Student: What surface does this nanobody cover on its target, a nuclear transport factor 2 family protein from Actinomycetota?

The target is: MTQTTTPIVRPDPAGRRSAGRELLETLAARDFDRVLDCLETDATMRALLPSGPAEFHGAIQIVENLRTWFGCAHEFEVLNGTFDEVGGRPHVTWRFRLHPTPWGDDAWHVIEQQAYLHDGERIASIDLLCSGFQPDGLS

The starting nanobody is: QVQLQESGGGLVQAGGSLRLSCAASGSVSSQGAMGWYRQAPGKQREFVAISMPGFIPYAGSVKGRFTISRDNAKNTVYLQMNSLEPEDTAVYYCNVYNRGRDYWGQGTQVTVSA

Predicted starting complex, target first:
């Protein structure tokens, strides 16, 4: 069912309600159907990942990937999430703590990702930086 | 529904090599994870290696000796096992994680003699 989540509490004084904020909130809730709704059908994602650069084409492919990364953990904690702008681009960060890893390592891990977006009503592109899954040491 | 067929197991002397293959039938997304676990007699099943978008982790005991690779056009994952040790003796299971579901093969025996 639901895991424990921490609400995103950084208000946007300008009242910006964007697909990026929705992406952060729905991903933190692991509501992948609603994550899909944040993306243009033909959205793209380019990512720098521990195994090297990767590209994902289409909202379905992006969401299937996010589900593979975050969907199997039995325990899932949202340590932090932010939505702001960097260099005029919407910028979203999330930091999750989870157990087990997607491959079943029976230790807690932390992962942080930062996303730079192009959006209108929905997200057209994502440029993603990823920390990898790092052992938390608090198992 | 995904069905998995492992092959390539067998008996090998210490220091030798084997290559395992696992072909998946059915619909497997290129965004899913495919990998290998193993179980020695009397022990719990343990992680060996997995290929998933952006992450190719290995168990510490096999890192540098085993290499996982994946052919998405054939829905097949491979495990190249070099410098095999008797401690690698186990049944090796193919695993696929696809759209929220785990699928497991029947396993293939790898036996490494001293």
């Amino acid at each position: 069912m639901t895991q424990t989540t921490t609400p995103i509490v950084r208000p946007d004084p300008a009242g910006r309600r964007s697909a990026g904020r929705e992406l952060l909130e729905t991903l933190a809730a692991r509501d992948f159907d609603r994550v899909l709704d944040c993306l243009e059908t033909d959205a793209t994602m380019r990512a720098l990942l521990p195994s090297g650069p990767a590209e994902f084409h289409g909202a379905i492919q992006i969401v299937e990937n996010l589900r593979t990364w975050f969907g199997c953990a039995h325990e899932f904690e949202v340590l932090n999430g932010t939505f702001d702008e960097v260099g005029g681009r919407p910028h979203v960060t999330w930091r999750f703590r989870l157990h087990p890893t997607p491959w079943g390592d029976d230790a807690w891990h932390v992962i942080e990702q930062q996303a730079y977006l192009h959006d209108g009503e929905r997200i057209a592109s994502i440029d993603l930086l990823c920390s990898g899954f790092q052992p938390d040491g608090l198992s | 529904q995904v069905q998995l067929q492992e092959s390539g197991g067998g008996l090998v002397q210490a220091g030798g090599s084997l290559r395992l293959s696992c072909a998946a039938s059915g619909s497997v997304s290129s965004q899913g994870a495919m990998g290998w676990y193993r179980q020695a007699p009397g022990k719990q099943r343990e992680f060996v290696a997995i290929s998933m978008p952006g992450f190719i982790p290995y168990a510490g005991s096999v890192k540098g000796r085993f290499t996982i690779s994946r052919d998405n056009a054939k829905n097949t994952v491979y495990l190249q096992m070099n410098s095999l040790e008797p401690e690698d003796t186990a049944v090796y299971y193919c695993n696929v994680y696809n759209r929220g579901r785990d699928y497991w093969g029947q396993g293939t025996q790898v036996t490494v003699s001293a």

Tutor: It covers a helical stretch around target E64, T68 and W69, plus nearby loops bearing S51, W103 and F133. Numbering is sequential along each chain, not by an antibody scheme. All structures and binding effects here are model predictions, and experiments might disagree.

Student: Each trial makes swaps in the template, the best binder so far. What happens with G32K, P53W and G54S?

Tutor: Predicted affinity is much lower. In CDR2, binder P53 lay against target F56 and hydrogen-bonded through its backbone to W69, while binder G54 bonded to target S51. CDR1's G32 only grazed target T68. The variant has no reliable placement, and the swaps share the blame.

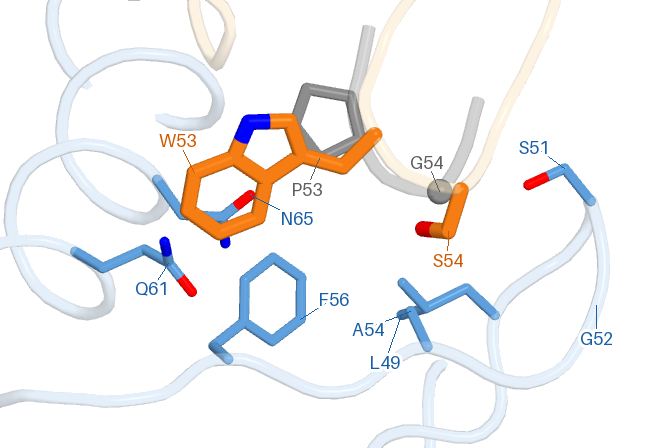
P53W and G54S overlaid on the template's pose near target S51 and F56, with old side chains gray, new ones orange and target residues blue. Only one of the repeated predictions is pictured each time, with dashes for its possible hydrogen bonds; only those that persist from model to model count as bonds in the text.

Student: And G32Y alone?

Tutor: It is predicted to bind worse. Glycine's light touch on target T68 gives way to an uncertain pose, perhaps because a ring needs more room.

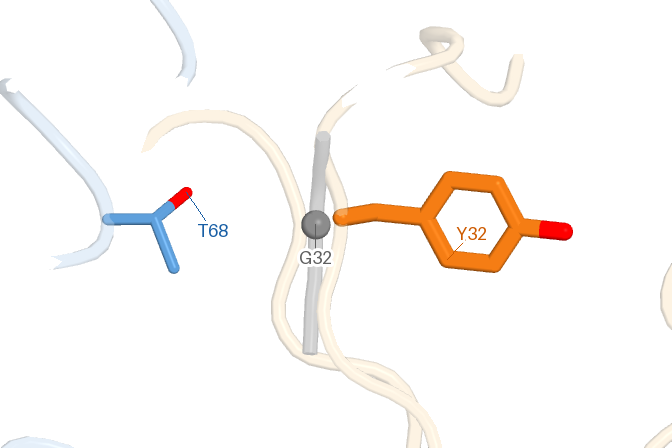
G32Y beside target T68.

Student: What about Q31L with P57G?

Tutor: The pair is predicted to be very damaging. Binder Q31 rested on target F56, Q61, E64 and N65, and CDR2's P57 on target W103. No dependable pose emerges. Glycine might loosen the loop, but either swap could be responsible.

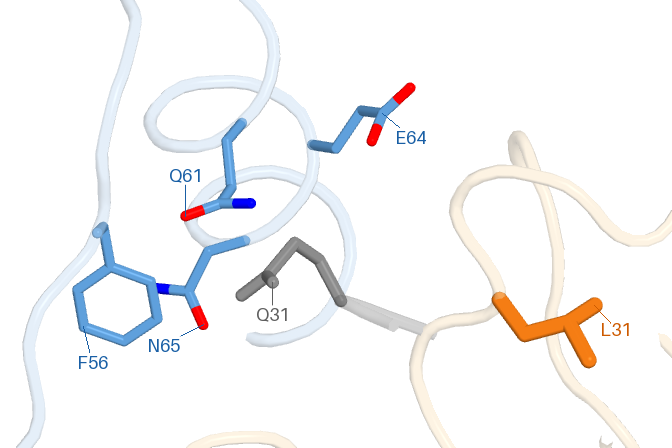
Q31L overlaid on the template's pose, with target F56, Q61, E64 and N65.

Student: How does P57H fare?

Tutor: Predicted affinity is higher, and this becomes the template. Histidine keeps proline's contact with target W103 and adds a hydrogen bond to it, a plausible benefit of a polar ring. Binder M52 also reaches W103, and binder I56 gains a backbone bond to target S51.

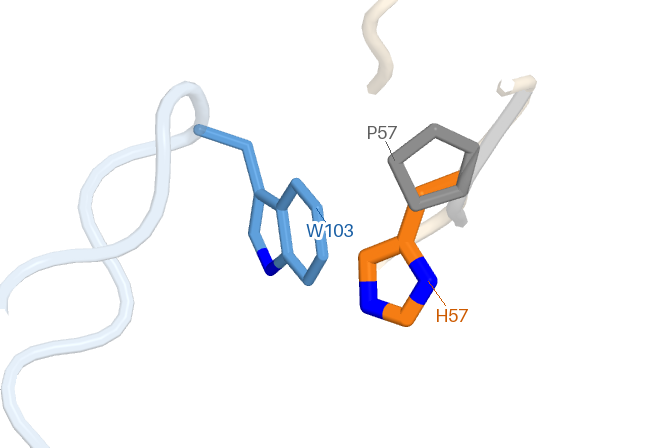
P57H beside target W103.

Student: What does M52E do?

Tutor: It is predicted to diminish binding sharply. This CDR2 methionine nestled against target T68, W69, P102 and W103. Glutamate yields no trustworthy pose, probably because a charge is costly in such nonpolar surroundings.

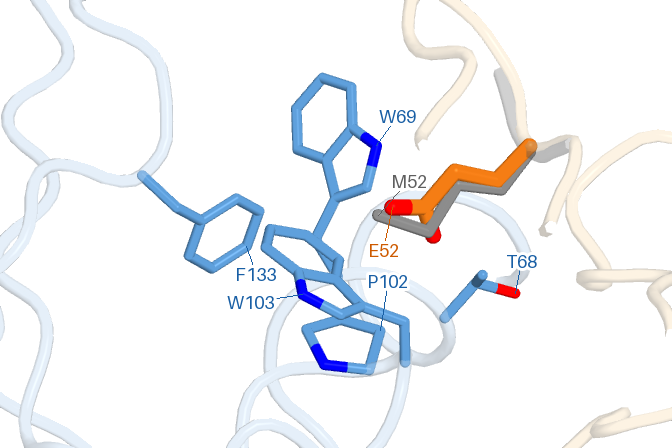
M52E overlaid on the template's pose, with target T68, W69, P102 and W103.

Student: And S29N with G100D?

Tutor: Predicted affinity is lower. In CDR3, aspartate forms a salt bridge with target R67, which glycine hardly reached. But in CDR1, asparagine loses serine's hydrogen bond to target E64, and binder P53 leaves target N65. The losses may outweigh the new bridge.

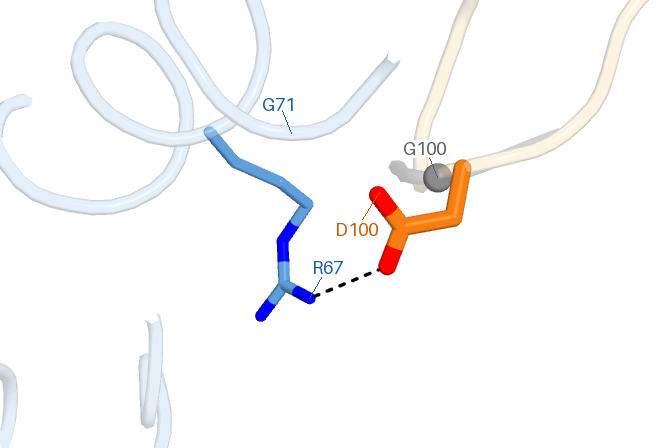
G100D with target R67 and G71.

Student: What about F55M and H57Y?

Tutor: Together they are predicted to boost binding, and both enter the template. In CDR2, methionine meets the same target residues as phenylalanine did: P50, W69, G132 and F133. Tyrosine gives up the hydrogen bond to target W103 but stays against it, while reaching F133 and bonding to its backbone. That longer reach may help, though neither swap is isolated.

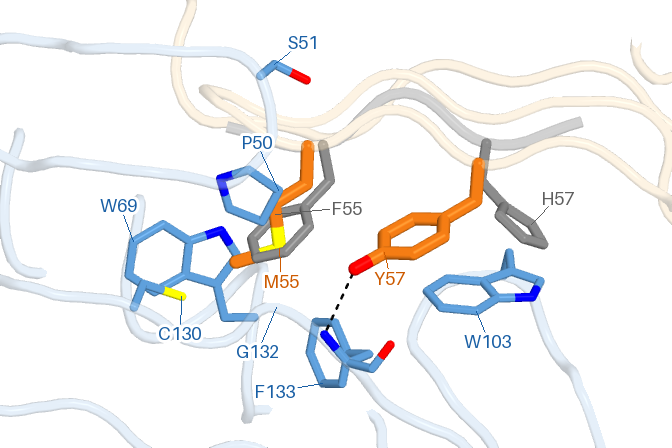
F55M and H57Y among target P50, W69, W103 and F133.

Student: How about Q31L, G32A and Y57F?

Tutor: This variant is predicted to bind far better and becomes the template. Leucine keeps glutamine's neighbors and its backbone bond to target T68, and may suit target F56's nonpolar ring. Alanine, like glycine, just brushes T68. Phenylalanine, lacking the hydroxyl, loses the bond to target F133 but still lies against it, and trades W103 for H109.

The framework contacts shift too: binder Y37, F47 and I50 leave target W103, with Y37 now on T101 and F47 on P100. No single swap can take the credit, but Q31L evidently can be accommodated.

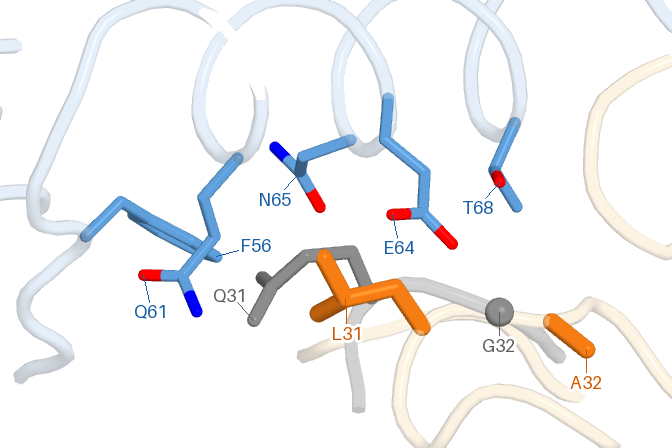
Q31L and G32A with target F56, Q61, E64, N65 and T68.

Student: What happens with P53A, I56N and Y97W?

Tutor: Predicted affinity is far lower, with no settled pose. Binder P53 bonded through its backbone to target W69, while I56 had no lasting contact. CDR3's Y97 lay across target R67, T68, G71 and C72, hydrogen-bonding to G71's backbone. Losing proline's stiffness or tyrosine's fit could each matter.

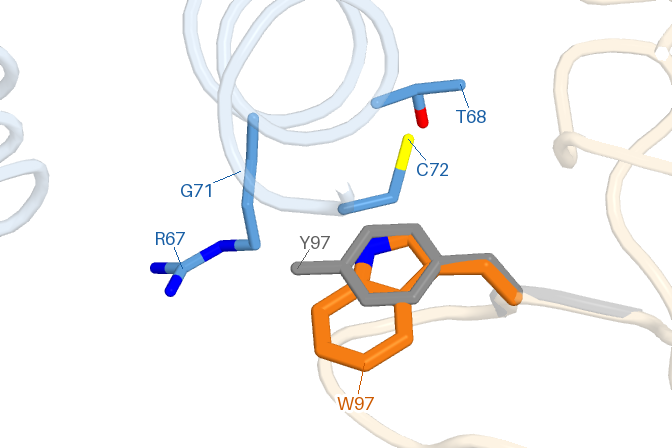
Y97W overlaid on the template's pose, with target R67, T68, G71 and C72.

Student: And Y97T by itself?

Tutor: It is predicted to be highly damaging. Of tyrosine's partners, threonine keeps only target C72, and the bond to G71 disappears. Binder F47 also loses target P100 and A107. A short side chain apparently cannot span this patch.

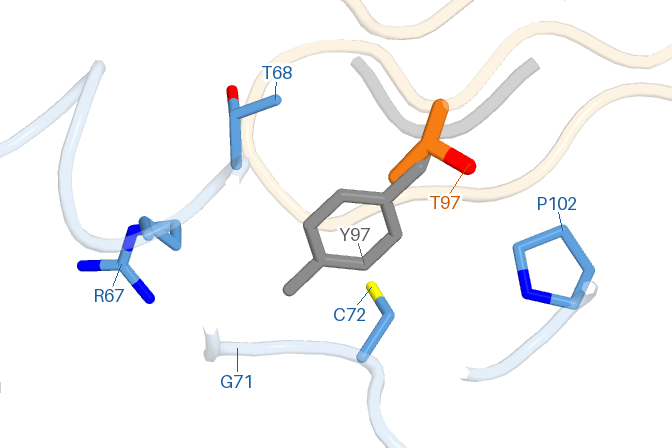
Y97T with target R67, T68, G71 and C72.

Student: What about G54T, A59P and Y97R?

Tutor: They are predicted to diminish binding greatly, leaving the placement unclear. The swaps replace the glycine bonded to target S51, an alanine skimming target D106 and A107, and the tyrosine. Arginine might be repelled by target R67, but its effect cannot be separated.

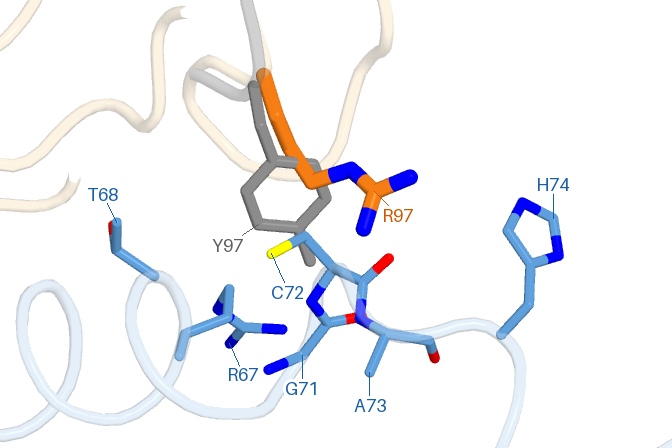
Y97R overlaid on the template's pose near target R67, G71 and C72.

Student: And G54L, A59G and R99Y?

Tutor: The variant is predicted to bind much worse, and no convincing pose appears. Binder A59 had little contact to lose. Leucine may crowd the backbone pairing with target S51, while tyrosine cannot reproduce the salt bridge from CDR3's R99 to target E64.

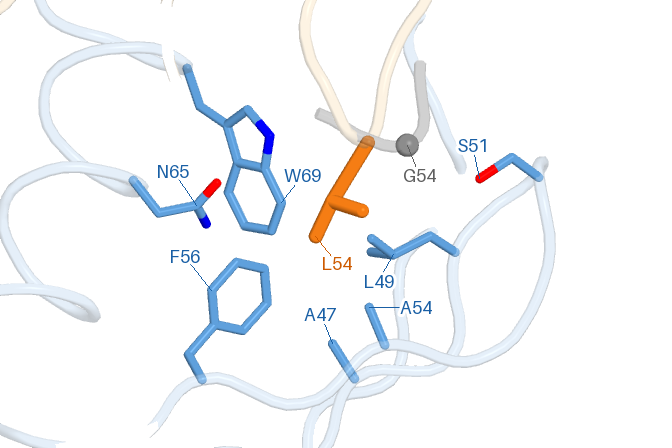
G54L overlaid on the template's pose near target L49, S51 and F56.

Student: How do S29R, P53W and F57W fare?

Tutor: Predicted affinity is much lower. All three enlarge residues with established contacts: binder S29 with target E64, P53 with W69, and F57 with H109 and F133. Crowding is plausible, but without a reliable pose it is only a guess.

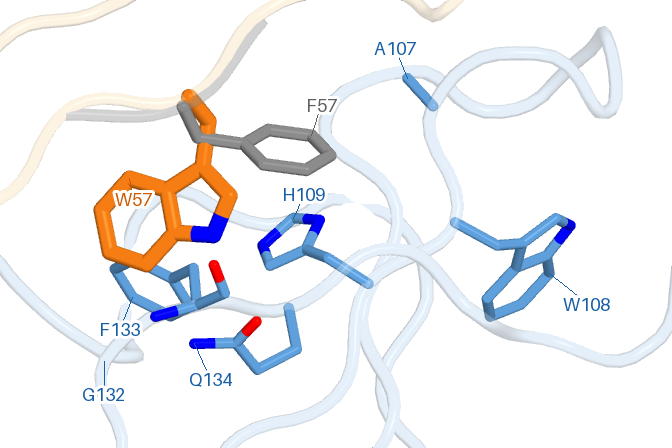
F57W overlaid on the template's pose near target H109 and F133.

Student: What does A32I do?

Tutor: It is predicted to be strongly damaging. Isoleucine only grazes target T68, as alanine did, and binder P53 gains contact with T68, so the contacts don't explain the drop. Taken with G32Y, it suggests that this position needs a small residue.

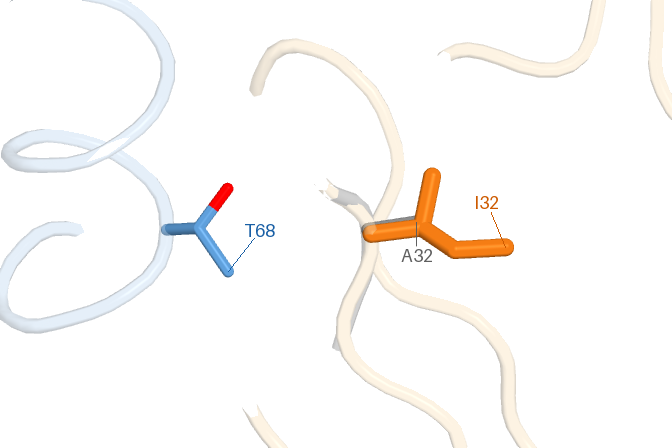
A32I beside target T68.

Student: And A33D?

Tutor: Predicted affinity is far lower. This CDR1 alanine scarcely met target T68, yet aspartate leaves the pose unresolved. A partly buried charge could be the cause.

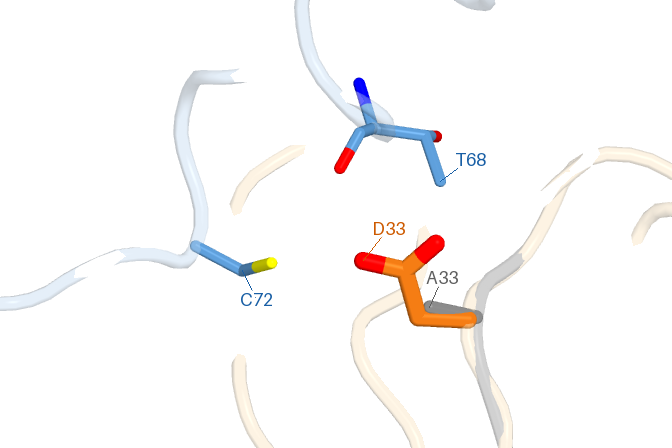
A33D overlaid on the template's pose, with target T68 and C72.

Student: What about G54E with Y97S?

Tutor: The pair is predicted to bind far worse, with no dependable placement. Glutamate adds bulk and charge where glycine paired with target S51, and serine is probably too short to cover target R67 and T68 as tyrosine did. Either could suffice.

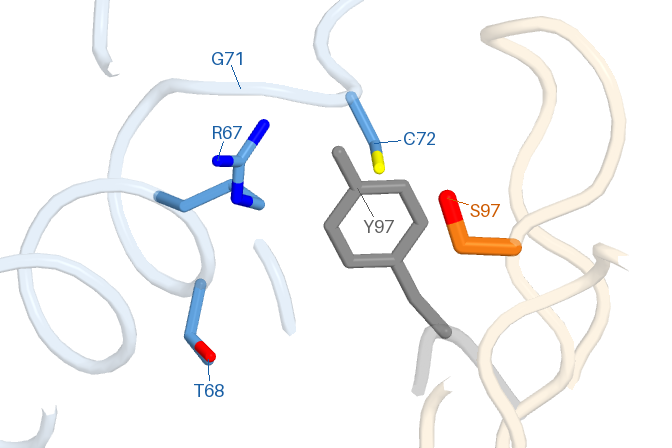
Y97S with target R67, T68, G71 and C72.

Student: And L31I, A59F and Y97M?

Tutor: They are predicted to diminish binding steeply, and the pose is uncertain. Isoleucine branches differently from the leucine resting on target F56, phenylalanine adds bulk near target D106, and methionine lacks tyrosine's ring and hydroxyl. Their separate effects are unknown.

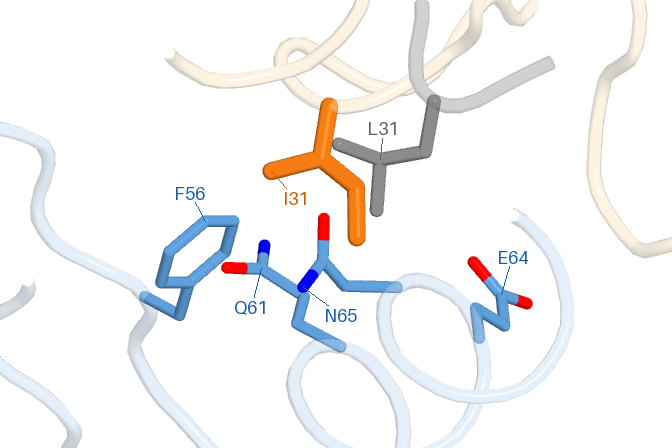
L31I with target F56, Q61, E64 and N65.

Student: Which design comes out best?

Tutor: The template carrying Q31L, G32A, F55M and P57F relative to the start. It is predicted to bind far better than the original, with a confidently modelled interface.

Its sequence is: QVQLQESGGGLVQAGGSLRLSCAASGSVSSLAAMGWYRQAPGKQREFVAISMPGMIFYAGSVKGRFTISRDNAKNTVYLQMNSLEPEDTAVYYCNVYNRGRDYWGQGTQVTVSA

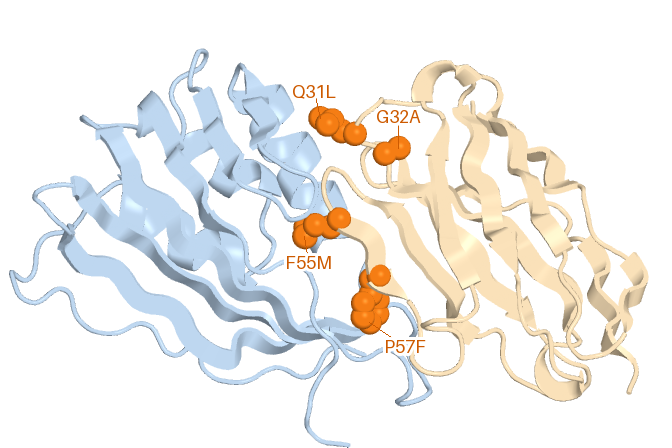
The final complex, with the target pale blue, the binder pale orange and side chains that differ from the start as orange spheres.

Student: So what does this target want from a binder?

Tutor: The predictions favor a largely nonpolar CDR2: binder M52 against target T68, W69 and F133, M55 against P50, W69, I111, C130 and F133, and F57 against H109 and F133. Between the methionines, binder P53 and G54 supply backbone bonds to target W69 and S51. Every variant changing either fared much worse, though always alongside other swaps.

Along the target's helical stretch, they favor binder L31 near target F56 and N65, tyrosine at 97 spanning R67 to C72, and serine at 29 and arginine at 99 to pair with target E64. The binder's framework adds contacts with target P100, T101, W103 and D106.

The clearest things to avoid, according to the predictions, are bulk at binder position 32, a negative charge at 33 or 52, and a short side chain at 97.